# Minibinder Recognition of a Burkholderiaceae Outer Membrane Lipoprotein

The target was an outer membrane lipoprotein from Burkholderiaceae; the sequence used may be one domain of it. The binder was a 68-residue minibinder. Every complex described here was modelled and every binding outcome was computed from such models; nothing was measured.

Target sequence: MLYINWQPSRVCAVCATVILIAGCSTYQQHLANVFIGKNVDDVYARIGRPASVTQDSSDPTHPLKVQYWTNFHSNTQQDFVQTGSAYAGQVQVGQTAGGNGVAGMPILQNQYAPTGYYQTNTYRCSLTLKTDRSNTVVSASTEGPGCVDHLWWAEARNW

Starting binder: DEYDDLEKRLRQILEEYFDNGNYEDLPVRIKVGDKEYPFRVRLKDFDDDIDKILLYILRELDRKLQNQ

Predicted complex (target, then binder):
């Protein structure tokens, strides 16, 4: 079984508490954020031209172009649906105190693996970039859970 | 970055997994803070391509971390 313990400070772990709103980030938003600060012509070279370009003039002294990609194709994949758990053996988590030249006994903990079935799903991705008058990307946002594949294959993270 | 570290750690584990054997399904458990996110990956659906498996794991983690 693959196990990893990851302690991020800036991941959106949604808890209905007041404290954790700032700094939320998903992996796909992390990939999209690589575009921020880049010239949009470089973005076009990597992911193609947008499906639409409109204008955001909510601040008329700093108008922005809103550039929207919807032509990202979705990936079809098998997703696991957990319905139960099964015993998967033991791991040693400690040892009792030894004495008189005898090593202590191992302290073991039962491990359980998820069980269930696979379901075919299709995922979509939309990307929105806002650019300033200098064609510099000033914000990036994603919609839909399929953006990881499209942004990675487009080498967004490997700028 | 924390995501770059996670990606590197996952890739290393997957590479070691394939060097030492192969299973049809890989049980995965990712602990993020105090919560665990268990799932399974059907490896043959990805032709044993580590990059595709890694992208799937990261997409599934994103889905589990997002609220709808």
């Amino acid at each position: 079984m693959l196990y990893i313990n990851w302690q991020p400070s800036r991941v959106c772990a949604v808890c209905a508490t007041v404290i954790l709103i700032a700094g939320c980030s998903t992996y796909q938003q992390h990939l999209a954020n690589v575009f921020i600060g880049k010239n949009v012509d470089d973005v076009y070279a990597r992911i193609g031209r947008p499906a639409s370009v409109t204008q955001d003039s909510s601040d008329p002294t700093h108008p922005l172009k809103v550039q929207y990609w919807t032509n990202f194709h979705s990936n079809t994949q098998q997703d696991f649906v957990q319905t139960g758990s099964a015993y998967a053996g033991q791991v040693q988590v400690g040892q009792t105190a030894g004495g008189n030249g005898v090593a202590g006994m191992p302290i073991l903990q039962n491990q359980y693996a998820p069980t269930g079935y696979y379901q075919t799903n299709t995922y979509r991705c939309s990307l929105t970039l806002k650019t300033d008058r200098s064609n510099t990307v000033v914000s990036a946002s994603t919609e839909g859970p399929g953006c990881v594949d499209h942004l990675w294959w487009a080498e967004a993270r490997n700028w | 970055d924390e995501y770059d570290d996670l990606e590197k750690r996952l890739r290393q584990i997957l590479e070691e997994y394939f060097d030492n054997g192969n299973y049809e399904d890989l049980p995965v458990r990712i602990k993020v803070g105090d919560k665990e996110y268990p799932f399974r990956v059907r490896l043959k659906d990805f032709d044993d391509d580590i990059d595709k498996i890694l992208l799937y794991i990261l997409r599934e983690l994103d889905r589990k971390l997002q609220n709808q």

The site on the target was mixed. Its first strand, running from L2 to W6, offered a greasy surface and a free edge for backbone pairing. Around it lay Y27, Q28 and H30, an acidic and aromatic patch at D79 and F80, the stretch from Y112 to Y118, and a helical region with V148, D149, W152 and W153. The binder met the first strand with its helix 1 and strand 1, the Y112–Y118 stretch mainly with strand 2, and the helical region mainly with helix 2. Each mutant below was compared with the reference, meaning the best design so far.

1. The first mutant carried I13L, in the middle of helix 1. Computed binding was essentially unchanged, and the reference kept I13. The isoleucine had packed on target L2; the leucine packed on L2 and I4. Both side chains are greasy and equal in size, which probably explains why the model hardly separated them.

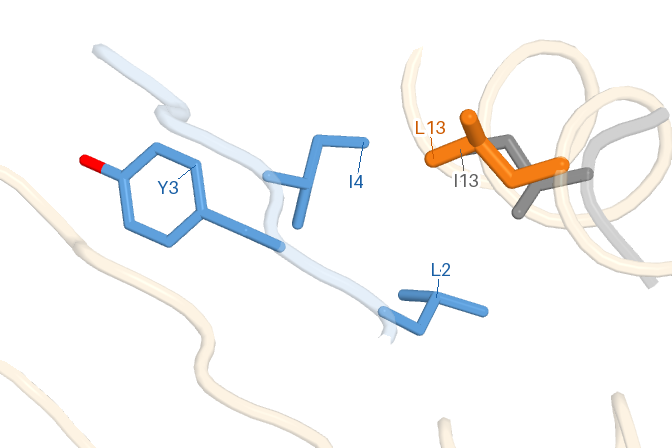
Close-up of I13L, with the old side chain gray, the new one orange and target residues L2, Y3 and I4 blue. These views use one predicted model apiece and draw its polar contacts as dashes; the discussion ignores those that don't recur across predictions.

2. The next change was R59Q, on helix 2. The mutant was more likely to bind, by the model, and became the reference. R59 had formed a salt bridge with target D149, a hydrogen bond to Q77 and contacts with Y123. Q59 kept the bond to Q77, gave up the salt bridge, and packed on P145, G146 and V148. As this was the only change, the gain belongs to it; a neutral side chain seemingly suited this spot better than a charged one.

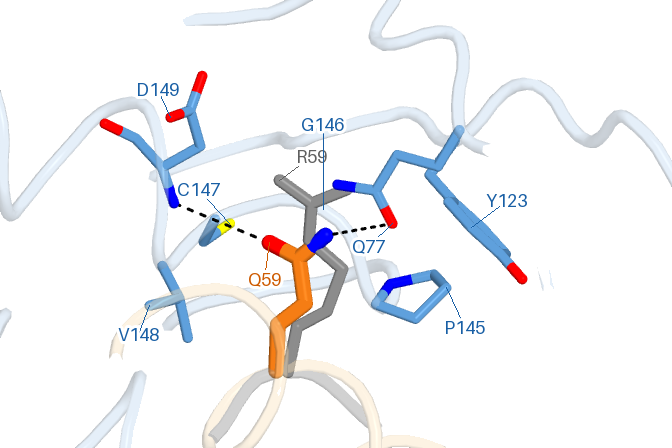
Close-up of R59Q with target residues Q77, Y123, P145, G146, C147, V148 and D149.

3. R9M on helix 1, R42Y on strand 2 and D45E in the loop after it were tried together. The combination was predicted to be severely damaging, and none was kept. R9 had packed on target I4 and hydrogen-bonded to the backbone of N5; M9 only grazed I4 and W6. Y42 kept contact with Y118 and exchanged Q78 for F80, while E45 made only slight contact. Methionine's side chain could not replace the arginine's hydrogen bond, a likely part of the loss, though the three changes were not separated.

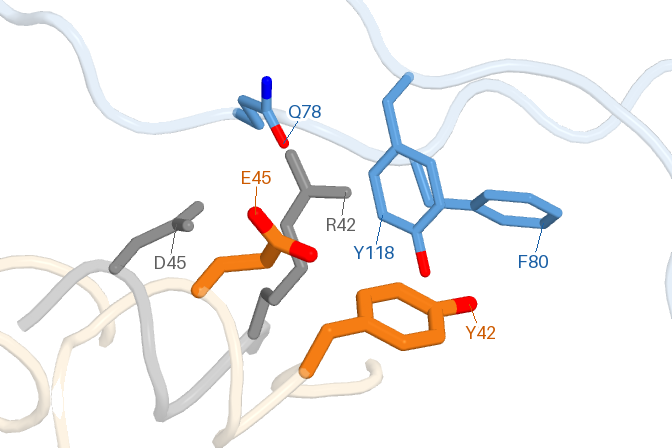
Close-up of R42Y and D45E with target residues Q78, F80 and Y118.

4. This mutant combined L10M on helix 1, R29K on strand 1 and F39Y on strand 2. It came out behind in the prediction, and the reference stood. L10 had packed on target L2 and I4, and M10 held no lasting contact. The backbone at position 29 had paired with L2 and I4; in a shifted pose it paired with V18 instead. F39 had touched the target only lightly, and Y39 did no better. The loss probably reflects the displaced strand, but which change moved it is unknown.

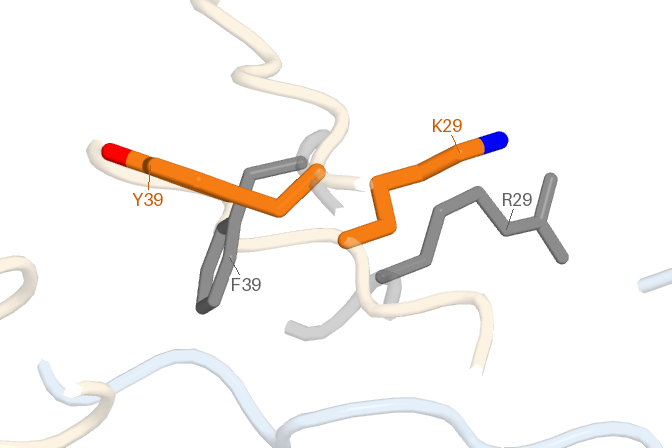
Close-up of R29K and F39Y, with the old binder laid onto the new pose and no target residue close enough to be drawn.

5. P27L on strand 1 was paired with L65Y near the end of helix 2. The pair was predicted to impair binding. P27 had packed on target M1, and its backbone had bonded with that of L2; L27 packed on A113 and P114 instead. L65 had touched A13, whereas Y65 made only faint contact with G23 and T26. The binder also shifted, and E2 lost its contacts with P8 and S9. New greasy contacts evidently did not make up for the old arrangement.

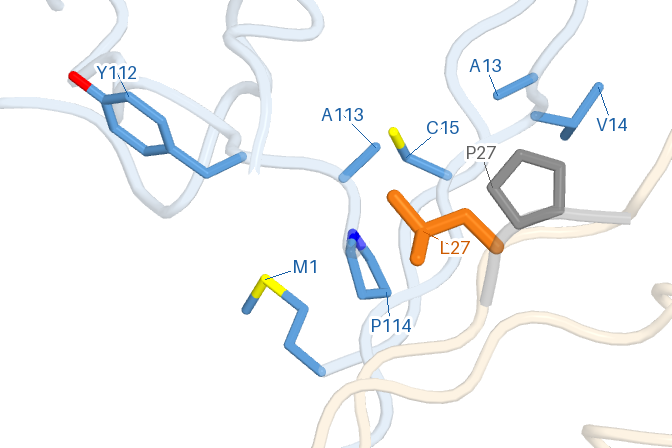
Close-up of P27L with target residues M1, A13, V14, C15, Y112, A113 and P114.

6. I57M on helix 2 and Q68W at the binder's last residue came next. Together they were predicted to improve binding, and both were carried forward. I57 had hardly reached target L2, while M57 packed on it. Q68 had made slight contact with A13; W68 packed on Q28, G144 and P145. A large aromatic side chain offers more surface to a proline than glutamine does, a plausible source of gain, but the two changes were never tested apart.

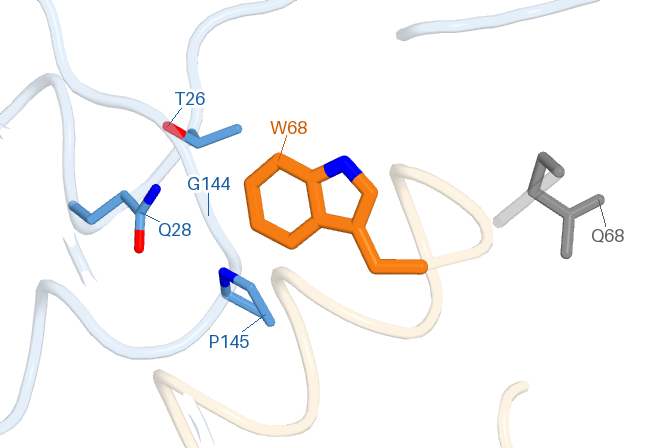
Close-up of Q68W, with the old binder laid onto the new pose and target residues T26, Q28, G144 and P145.

7. Three changes followed: E2D at the start of helix 1, D45P in the loop and L55V on helix 2. The mutant came out ahead in the prediction, and all three joined the reference. D2 kept its side-chain hydrogen bond to the backbone of target S9, added one to that of R10, and packed on W6 and P8; its own backbone bonded to W6. P45 touched Q78 only lightly, and V55 retained contact with V148, D149, W152 and W153. The shorter acid may have fitted better, though the credit is shared.

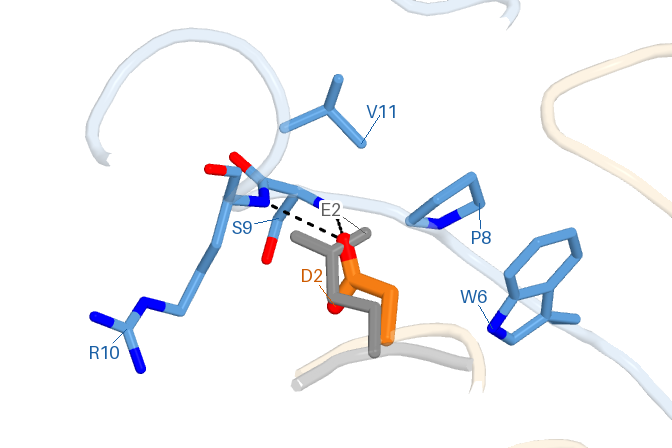
Close-up of E2D with target residues W6, P8, S9, R10 and V11.

8. R29W on strand 1, L58M on helix 2 and W68I at the last residue were combined. The mutant was much less likely to bind, by the model. W29 kept the backbone pairing with target L2 and I4 and packed on M1 and Y3, but the arginine's hydrogen bond to the backbone of Y112 was gone. M58 still packed on Y27. I68 lost the contacts W68 had made with Q28 and P145, perhaps because isoleucine is smaller and not aromatic.

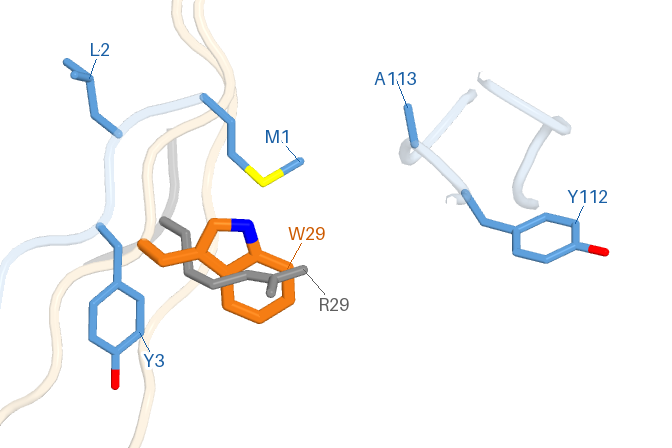
Close-up of R29W with target residues M1, L2, Y3, Y112 and A113.

9. E60R, on helix 2, was tried alone. The change was predicted to be damaging, and E60 stayed. E60 had sat close to target D79, a like charge; R60 formed a salt bridge with D79 and packed on it. On charge alone this should have helped. Some contacts elsewhere disappeared, including those of G33 with W6 and Q7, but the contacts do not clearly explain the result.

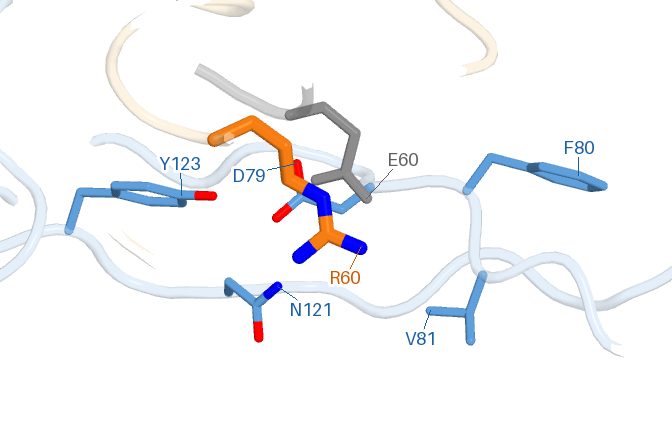
Close-up of E60R with target residues D79, F80, V81, N121 and Y123.

10. Two neighbours on strand 1 were altered together, V28I and R29T. Computed binding went down. V28 had packed on target L2; I28 only brushed A16. The backbone at position 29 gave up its pairing with L2 and I4 for A16 and V18, and the arginine's bond to the Y112 backbone was lost. D2 also left W6 and P8. The poorer result probably came from this move along the target, whichever change caused it.

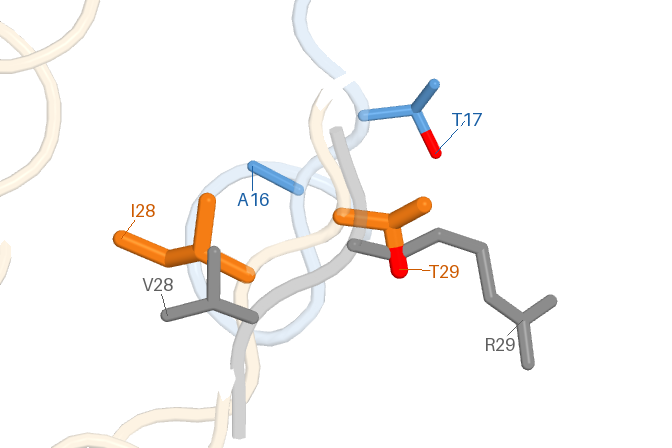
Close-up of R29T and V28I, with the old binder laid onto the new pose and target residues A16 and T17.

11. V28I returned, this time with D25M at the start of strand 1. The mutant was again less likely to bind, by the model. D25 had hydrogen-bonded to target Y118 and packed on it; M25 made no steady contact, as might be expected once the polar group was removed. I28 once more made only slight contact with A16, the pose shifted, and D2 lost W6 and P8.

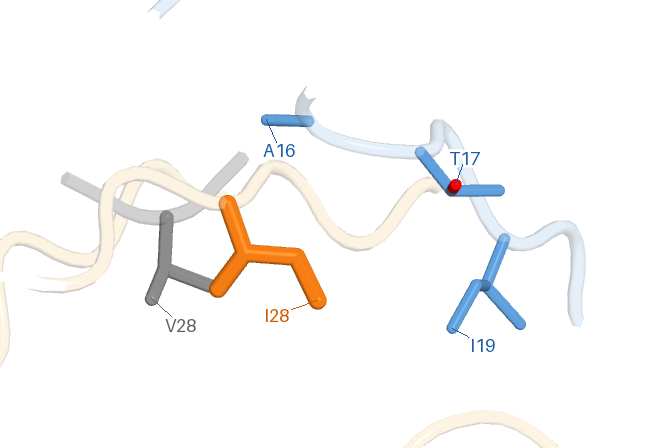
Close-up of V28I, with the old binder laid onto the new pose and target residues A16, T17 and I19.

12. V28W on strand 1, F39I on strand 2 and M57Y on helix 2 made up the next mutant. Binding was predicted to be strongly impaired. V28 and M57 had both packed on target L2, and neither W28 nor Y57 held a steady contact. F39 had contributed little, and I39 contributed nothing lasting. The two larger aromatic side chains may not have fitted around L2; the binder shifted in the model.

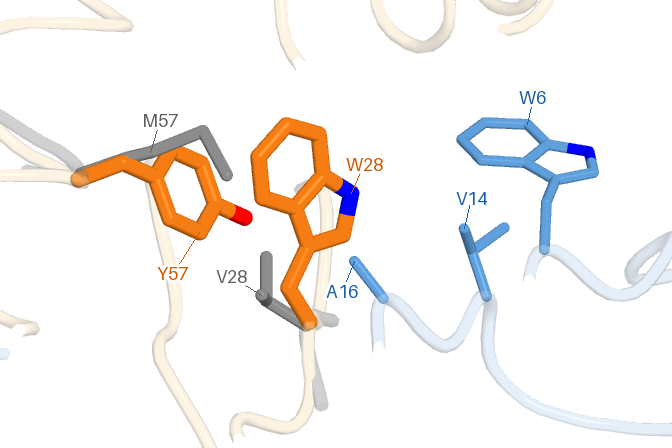
Close-up of V28W and M57Y, with the old binder laid onto the new pose and target residues W6, V14 and A16.

13. Y3T and L6I on helix 1 were joined by R40W on strand 2. The prediction fell far behind the reference. Y3 had packed on target W6, S25, T26, Y27 and H30 and hydrogen-bonded to the backbone of S25 and Y27; T3 kept only the packing on Y27 and H30. I6 moved from W6 to I21 and Y27. W40 packed on A113 and P114 but lost F80 and the arginine's hydrogen bond to the P114 backbone. Threonine is far smaller than tyrosine, which probably accounts for some of the loss.

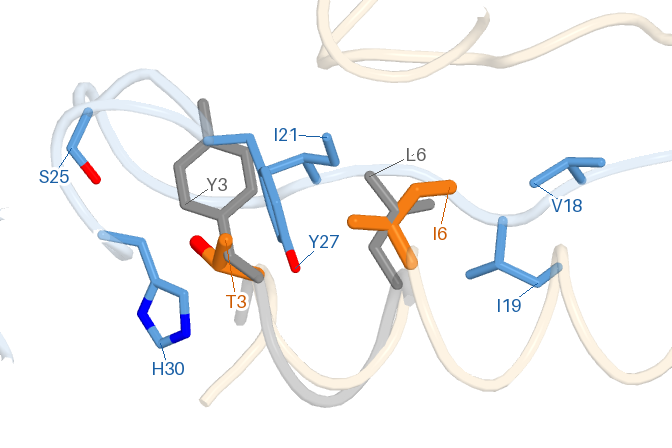
Close-up of Y3T and L6I, with the old binder laid onto the new pose and target residues V18, I19, I21, S25, Y27 and H30.

14. L58F and L65K, both on helix 2, were tested together. They were predicted to be tolerated, with no real gain, so the reference did not change. F58 kept target Y27 and added V148 and W152, while K65 gained a hydrogen bond to the backbone of S25. Yet the pose shifted and D2 lost W6 and P8. Gains and losses may have balanced.

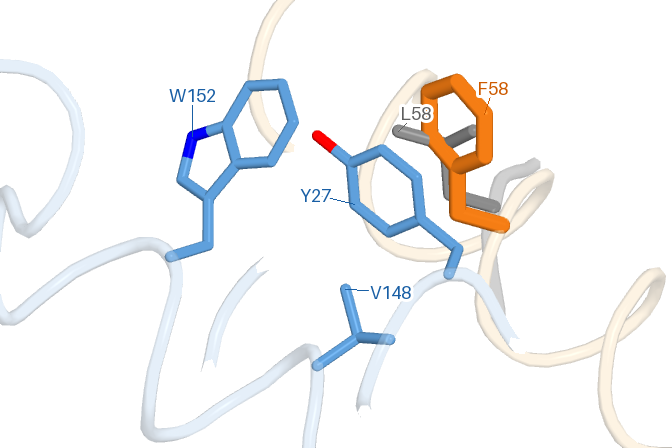
Close-up of L58F, with the old binder laid onto the new pose and target residues Y27, V148 and W152.

15. L26H on strand 1 and M57N on helix 2 came as a pair. The mutant was predicted to bind less well. L26 and M57 had both packed on target L2, and neither replacement held a steady contact. Polar side chains are poor partners for a leucine, a likely reason for the loss. The pose also moved, and D1 lost its hydrogen bond to H30.

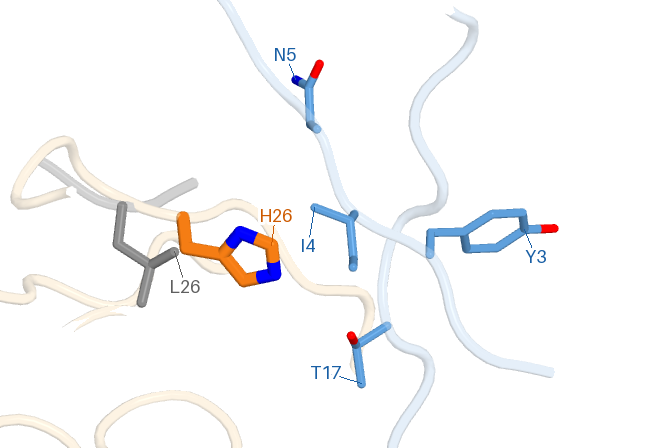
Close-up of L26H, with the old binder laid onto the new pose and target residues Y3, I4, N5 and T17.

16. The last mutant joined P38E on strand 2 with Y56K on helix 2. Computed binding went down sharply, and the reference stood. P38 had packed on target P114, while E38 made no steady contact. K56 kept hydrogen bonds to Q77 and the backbone of Q78 and formed a salt bridge with D79, where Y56 had made a hydrogen bond. The added charge pair evidently did not rescue the mutant; the loss of greasy contact at P114 may have mattered.

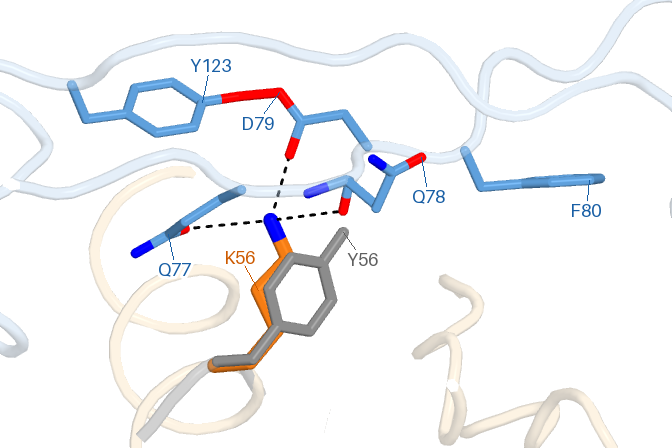
Close-up of Y56K with target residues Q77, Q78, D79, F80 and Y123.

The best design overall was therefore the mutant from paragraph 7, carrying E2D, D45P, L55V, I57M, R59Q and Q68W. It was predicted to be far better than the starting binder.

Final binder: DDYDDLEKRLRQILEEYFDNGNYEDLPVRIKVGDKEYPFRVRLKPFDDDIDKILVYMLQELDRKLQNW

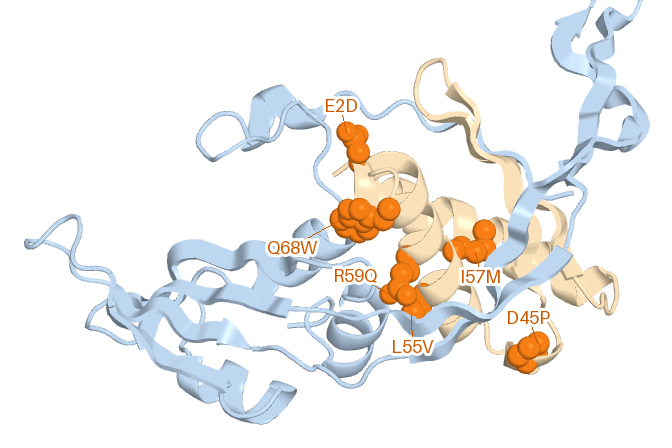
The whole final complex, with the target pale blue, the binder pale orange and the side chains that differ from the start shown as orange spheres.

What this target wants, by these predictions, is first a well-seated strand against its L2–W6 edge. The binder's strand 1 supplies the backbone pairing, and the predictions favor keeping V28 and R29: every mutant that altered either fell behind, though always with other changes present. Around target L2 they favor greasy side chains of moderate size, such as L26, V28 and M57. At position 13, leucine and isoleucine served equally well.

At the start of helix 1, the predictions favor a short acid at position 2, reaching the backbone of S9 and R10, and a tyrosine at position 3, filling the space near W6, Y27 and H30. On helix 2, a neutral glutamine at 59 is the best-supported choice, since it was tested alone. Valine at 55 suits the V148–W153 surface, and an aromatic residue at 68 suits P145, though both were judged only in combination. Position 58 appears to accept phenylalanine as well as leucine.

Polar replacements facing L2 are best avoided, as are changes that let the strand slide toward A16 and V18. Nor should charge pairing be trusted by itself: losing a salt bridge with D149 accompanied a gain, and adding one with D79 never did.